# Antibody Fv mutations against an HTH hxlR-type domain-containing protein

Target, HTH hxlR-type domain-containing protein: MPDHTVDSCAPHADRVEESHAEIRAAFGAFAGKWKLEILWLLSQRMHRFNELKRAIPGVTQHMLTQQLRELESDGMVRRTVYPEIPPRVEYEITDDTLRLRPVFEAIFVWSRQRQAARVGNDADDAAA

Starting Fv, numbered sequentially along each chain: VH: QITLKESGPTLVKPTQTLTLTCTVSGFSLTDYYVHWIRQPPGKALEWLGVIYYNGYKYYNAAFMSRLTITKDNSKNQVVLTMNNMDPVDTATYYCARLDGRRNILDYWGQGTLVTVSS VL: DIQMTQSPSSLSASVGDRVTITCKASQDIFYNLAWYQQKPGKAPKLLIYDASTRATGVPDRFSGSGYGTDFTFTISSLQPEDIATYFCQQTFMTTRTFGQGTKLEIK

Co-folded model of the target and the binder:
Amino acid sequence: MPDHTVDSCAPHADRVEESHAEIRAAFGAFAGKWKLEILWLLSQRMHRFNELKRAIPGVTQHMLTQQLRELESDGMVRRTVYPEIPPRVEYEITDDTLRLRPVFEAIFVWSRQRQAARVGNDADDAAA
Amino acid sequence: QITLKESGPTLVKPTQTLTLTCTVSGFSLTDYYVHWIRQPPGKALEWLGVIYYNGYKYYNAAFMSRLTITKDNSKNQVVLTMNNMDPVDTATYYCARLDGRRNILDYWGQGTLVTVSS
Amino acid sequence: DIQMTQSPSSLSASVGDRVTITCKASQDIFYNLAWYQQKPGKAPKLLIYDASTRATGVPDRFSGSGYGTDFTFTISSLQPEDIATYFCQQTFMTTRTFGQGTKLEIK
């Protein structure tokens, strides 16, 4: 068996750790309850607050507000207020974050397939 | 004032490479997405791919092995390259601009018919 | 890919008739559906987006409805200039897919 401890990977260890830190930072940007759902919806088009709330089952107004503020602070979402009565507030994904749309699409498809499998399993269990 | 125009060869032989140019006016390619769509005679529209304003590209999986989309911001041009053309690729080819706020293709070129035959 | 199935493939109607065309998606696309009109030799023209919103300048006789997988496009009173092929399109995924079209003709 080759001796795995003899071949020093020190020159490559810095690149591996840098790569891991980059991955952690990337996923941290949309880690958090409901953030993926919000970003998926906004990657399609602009939404108003109540449109987002209706499109995300189970989200409360307080949680949605908190998540949108964090996404805005992280530069992932832009909030625009139009002076009307009542004020019209619009949310949009930022240009930089739109580059993640293919990733969001893959995650959404995977999640829908996973949910369909779980529902099928639950129905089979109930029948049994 | 917003226009898109497709240009390139109208006749291509099987196995050859097709190159089409979409020339845009009235908007910047750094600000807007451009999609390529084709329509075989008498058939449904087929989406080919998109180039984002930041240069990132997304291709229809059915065509991605032979499809390349590039752009030149200084020339206001988006270029479609499709390798290994076949008679089934005979179609009218369109470029179109995406209005990202409404998620609609708001401006289309007139289209160019490309015939693939021996 | 999301399949879009349109019905009928062709339709013959008289001026003044109410015309209805349906479109079914192979999976939930919510309200992410557009309707286009295409005349021979021309690029498609957008009529309806987000399932029910008319594009700028589109006459009130054109309407759309639906959510999820089943969508309907209606011309309330057919006019001679409405003779065209009509397509639905899902706008949910980046890879756009289109219905096969409905050719509308005058009786």

All structures and outcomes were computed, and none was confirmed experimentally.

## Heavy-chain Y56N / light-chain T94G

The Y56N/T94G mutant showed poorer predicted binding than the starting design. Heavy-chain Tyr56 had rested on target Pro102, while light-chain Thr94 had hydrogen-bonded to target Arg101 and Glu105. The mutant could not be placed reliably, but losing either the ring or the hydroxyl may have hurt.

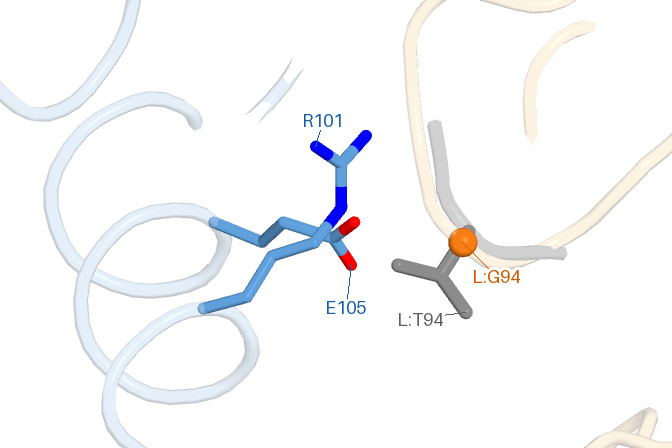
Light-chain T94G is overlaid on the earlier pose, with the old residue gray, the new one orange, and target Arg101 and Glu105 blue. Each close-up shows one of several predicted models, with close polar atoms joined by dashes; the text follows the consensus of the predictions, so the two can differ.

## Heavy-chain Y53H / light-chain N32E

When Y53H/N32E was introduced into the starting design, predicted binding weakened. Heavy-chain Tyr53 had lain against target Asp95 and hydrogen-bonded to its backbone, whereas light-chain Asn32 had only grazed target Gln44. With no dependable pose, the cause remained unclear.

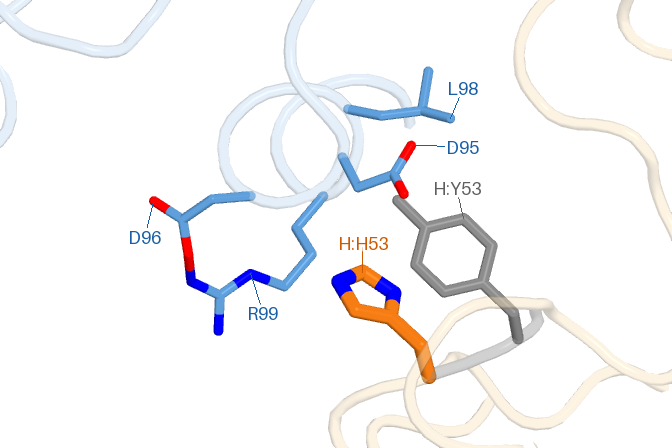
Heavy-chain Y53H is shown near target Asp95 and Leu98.

## Heavy-chain Y33F/G100R

Y33F/G100R was predicted to outperform the starting design and was carried forward. Heavy-chain Phe33 kept the tyrosine's contact with target Leu98. Heavy-chain Gly100 had only skimmed the target, but arginine reached Leu98 and formed a salt bridge with Asp95, despite approaching the target's positive Arg78. Heavy-chain Tyr56 also gained a hydrogen bond to target Arg99. The salt bridge plausibly helped, although neither mutation was tested alone.

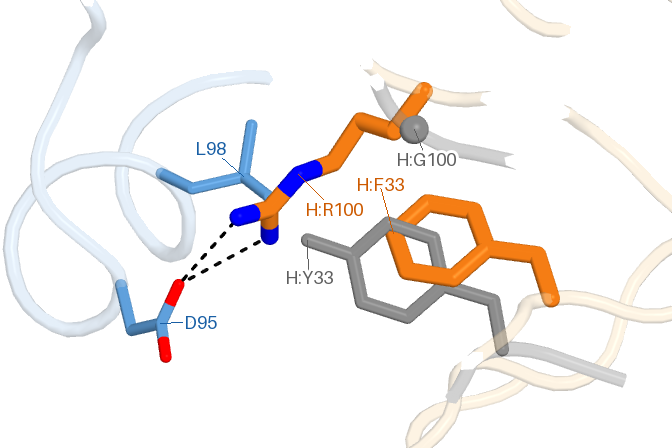
Heavy-chain Y33F/G100R is shown with target Asp95 and Leu98.

## Heavy-chain R102D/N103S

The R102D/N103S mutant showed poorer predicted binding than the best design so far. Heavy-chain Asp102 lost the arginine's marginal contact with target Arg45, and heavy-chain Ser103 traded packing against target Gln44 for a hydrogen bond to its backbone. A new salt bridge between light-chain Asp28 and target Arg112 apparently did not compensate.

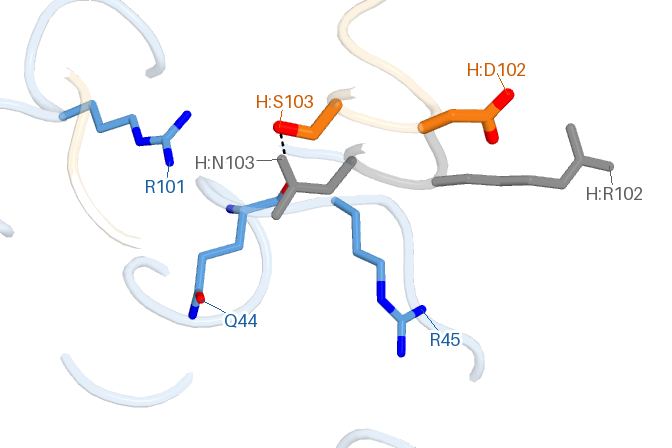
Heavy-chain R102D/N103S is shown with target Gln44, Arg45 and Arg101.

## Heavy-chain R101W / light-chain D50Y

When R101W/D50Y entered the best design so far, predicted binding weakened sharply. Heavy-chain Arg101 had formed salt bridges with target Glu90 and Glu92, as had light-chain Asp50 with target Arg45. Neutral aromatic rings cannot supply those charge pairs, which may explain why no reliable pose emerged.

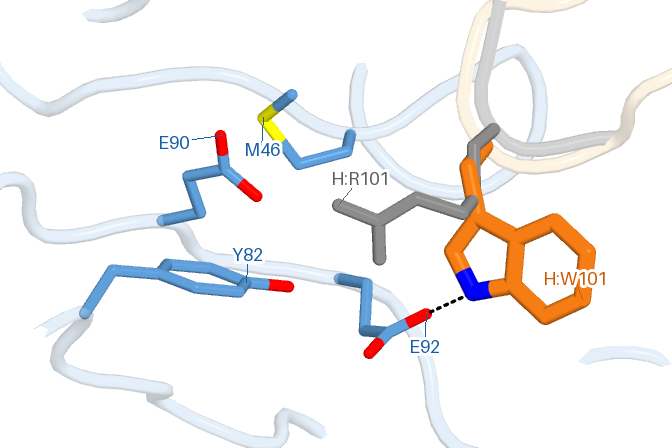
Heavy-chain R101W is shown with target Met46, Tyr82, Glu90 and Glu92.

## Heavy-chain R101N / light-chain Y31D

R101N/Y31D was predicted to fall far short of the best design so far. Asparagine removed the heavy-chain charge facing target Glu90 and Glu92. Aspartate replaced light-chain Tyr31, which had leaned on target Arg45 and hydrogen-bonded to His47. Either loss could have mattered, and the new contacts were uncertain.

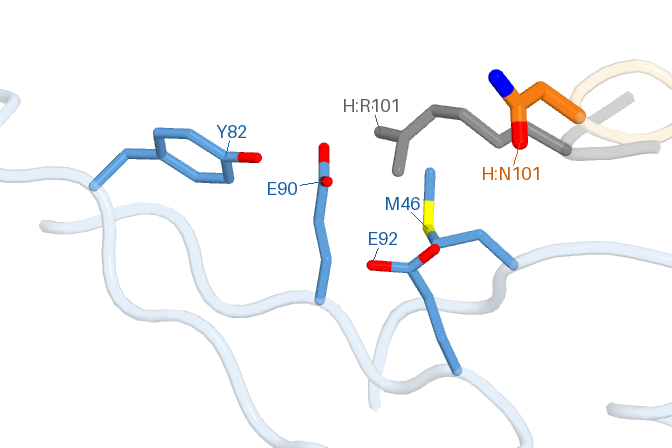
Heavy-chain R101N is shown with target Met46, Tyr82, Glu90 and Glu92.

## Heavy-chain F33W / light-chain Y31F

The F33W/Y31F mutant showed much poorer predicted binding than the best design so far. The larger heavy-chain ring may have crowded target Leu98, while light-chain Phe31 lacked the hydroxyl to bond with target His47. No trustworthy pose was available to distinguish these explanations.

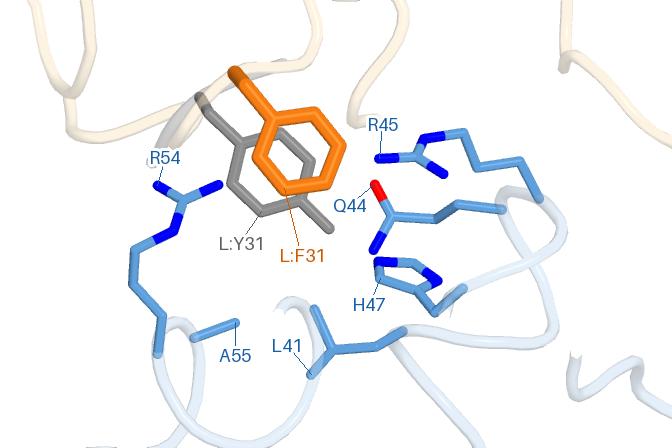
Light-chain Y31F is shown near target Gln44, Arg45 and His47.

## Heavy-chain F33E / light-chain D28E

When F33E/D28E was introduced into the best design so far, modelled binding weakened. Heavy-chain Glu33 lost contact with target Leu98, probably because a carboxylate suited that nonpolar surface poorly. Light-chain Glu28 merely brushed target Arg112, to which the aspartate's backbone had hydrogen-bonded. Other losses included the salt bridge from heavy-chain Arg100 to target Asp95.

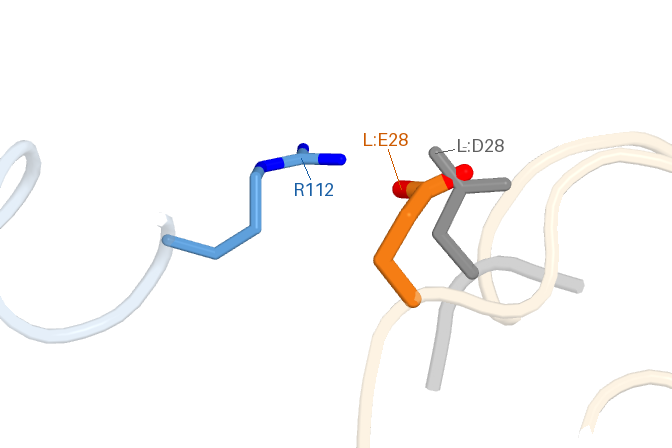
Light-chain D28E is shown with target Arg112.

## Heavy-chain R101P / light-chain F30S

R101P/F30S was predicted to trail the best design so far by a wide margin, with no settled pose. Besides its salt bridges, heavy-chain Arg101 had shared a backbone hydrogen bond with target Met46. Proline, lacking both a charge and an amide hydrogen, could have disrupted them all. Light-chain Phe30 had only grazed target Phe108 and Arg112, though its loss may also have counted.

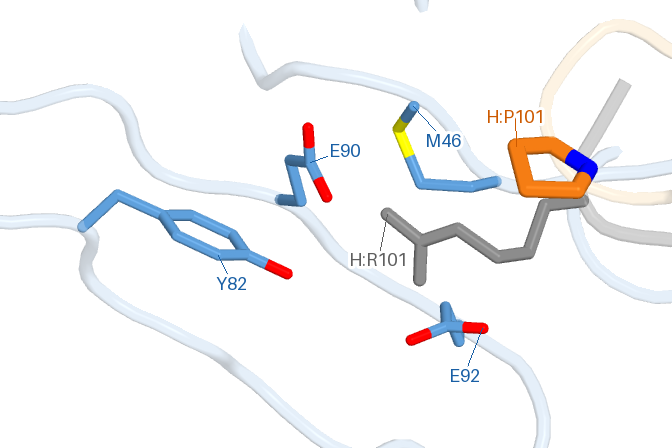
Heavy-chain R101P is shown with target Met46, Tyr82, Glu90 and Glu92.

## Heavy-chain R102W / light-chain M93N

The R102W/M93N mutant showed much poorer predicted binding than the best design so far and could not be positioned with confidence. Light-chain Met93 had lain against target Glu105, and heavy-chain Arg102 had scarcely reached target Arg45. These modest contacts did not explain so large a drop.

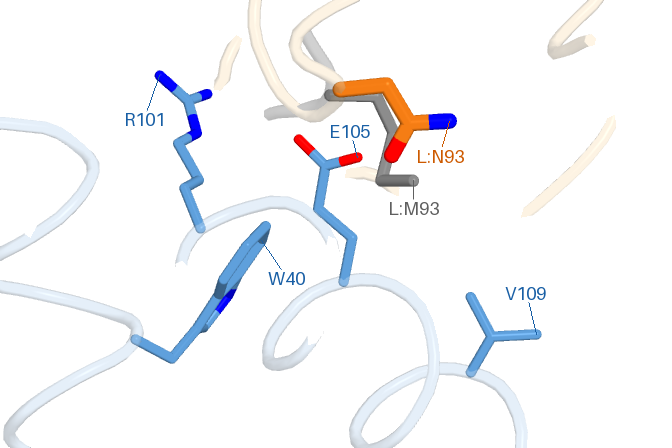
Light-chain M93N is shown with target Trp40, Arg101, Glu105 and Val109.

## Heavy-chain Y56E/Y58I

When Y56E/Y58I was introduced into the best design so far, predicted binding improved, and both mutations were carried forward. Heavy-chain Glu56 stayed against target Arg99 and replaced a hydrogen bond with a salt bridge. Heavy-chain Ile58 touched target Pro102 more lightly than tyrosine had. The charge pair may have outweighed hydrogen bonds lost elsewhere, to target Asp95 and Arg101, but its effect was not isolated.

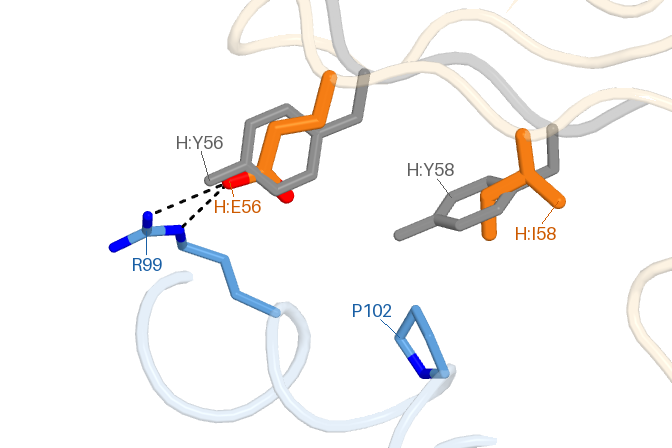
Heavy-chain Y56E/Y58I is shown with target Arg99 and Pro102.

## Light-chain D28E/D50R

D28E/D50R was predicted to perform far below the best design so far. Light-chain Arg50 still contacted target Arg45, but like charges now met where a salt bridge had been, suggesting repulsion. Light-chain Glu28 again lost the backbone hydrogen bond to target Arg112.

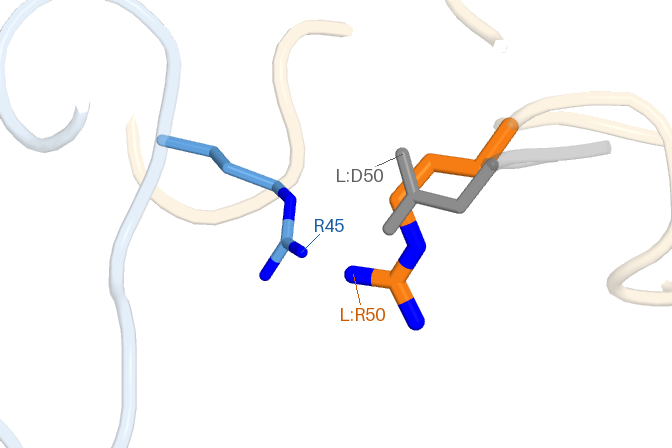
Light-chain D50R is shown with target Arg45.

## Heavy-chain Y53S/E56Y

The Y53S/E56Y mutant showed better predicted binding and became the best design so far. Heavy-chain Ser53 hydrogen-bonded to target Asp95 instead of packing against it, while the restored Tyr56 contacted target Arg99 without a salt bridge. Heavy-chain Tyr52 newly settled against target Leu98 and Arg99 and bonded to the Leu98 backbone, although light-chain Tyr31 lost its bond to target His47. The smaller serine may have let the loop sit closer.

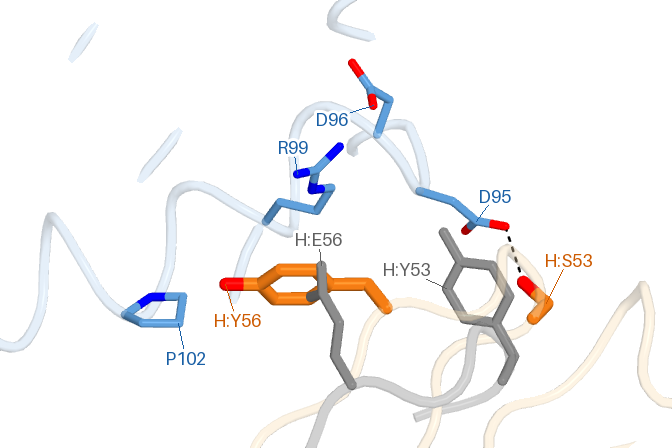
Heavy-chain Y53S/E56Y is shown with target Asp95, Asp96, Arg99 and Pro102.

## Heavy-chain I58W / light-chain T94K

When I58W/T94K entered the best design so far, predicted binding fell steeply, leaving no credible pose. Tryptophan may have been too bulky beside target Pro102, where both isoleucine and tyrosine had fitted. Lysine offered a charge complementary to target Glu105 but removed the hydroxyl that had bonded to it.

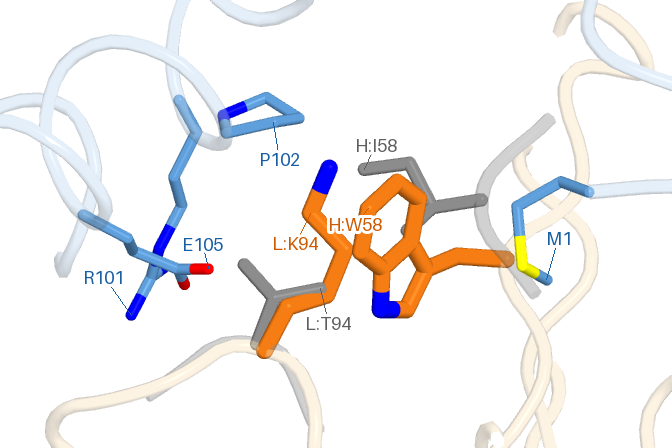
Heavy-chain I58W and light-chain T94K are shown near target Arg101, Pro102 and Glu105.

## Heavy-chain S53Y/N103T

S53Y/N103T was predicted to rank far behind the best design so far. Heavy-chain Tyr53 and Thr103 lay against target Asp95 and Gln44, respectively, and bonded to their backbones. However, heavy-chain Tyr52 lost its bond to target Leu98, and both it and heavy-chain Tyr56 lost their packing against target Arg99. This supported a preference for a small residue at position 53, although N103T may have contributed.

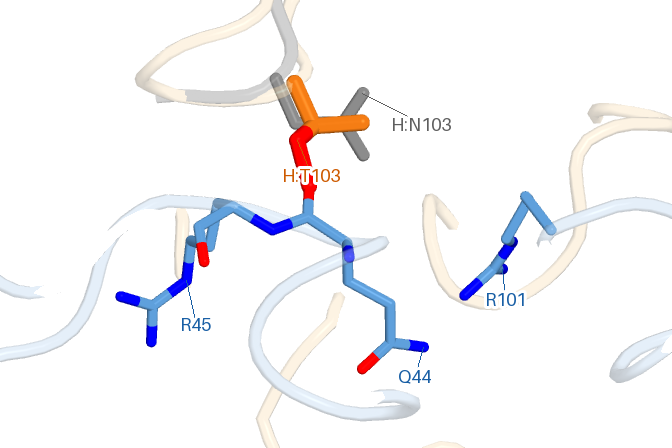
Heavy-chain N103T is shown with target Gln44, Arg45 and Arg101.

## Heavy-chain Y33F/Y53S/Y58I/G100R

The best design overall combined these mutations with the original light chain and was predicted to bind far better than the start: VH: QITLKESGPTLVKPTQTLTLTCTVSGFSLTDYFVHWIRQPPGKALEWLGVIYSNGYKIYNAAFMSRLTITKDNSKNQVVLTMNNMDPVDTATYYCARLDRRRNILDYWGQGTLVTVSS VL: DIQMTQSPSSLSASVGDRVTITCKASQDIFYNLAWYQQKPGKAPKLLIYDASTRATGVPDRFSGSGYGTDFTFTISSLQPEDIATYFCQQTFMTTRTFGQGTKLEIK

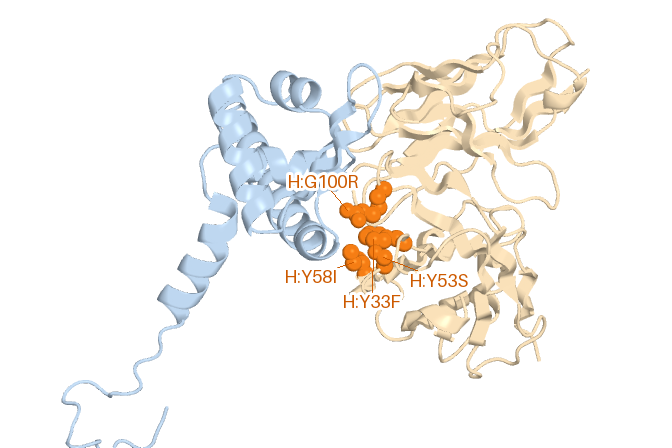
The final complex is shown with the target pale blue, the binder pale orange and the mutated side chains as orange spheres.

## What the predictions favored

The predictions favored complementary charges: heavy-chain Arg100 facing target Asp95, heavy-chain Arg101 facing target Glu90, and light-chain Asp50 facing target Arg45. Along the target helix bearing Leu98, Arg99 and Pro102, they favored heavy-chain rings at 33, 52 and 56, a small hydrogen-bonding residue at 53, and moderate bulk at 58. Glutamate was also accommodated at 56.

The preferred light chain kept Tyr31 against target Arg45, Phe92 against target Trp40 and Phe108, and Met93 and the Thr94 hydroxyl at target Glu105.

The predictions argued against replacing heavy-chain Arg101, Arg102 or Asn103, removing the negative charge at light-chain 50, lengthening light-chain Asp28, or placing glutamate at heavy-chain 33 or tryptophan at heavy-chain 33 or 58. Because every mutant carried two mutations, each single-position preference remained an inference.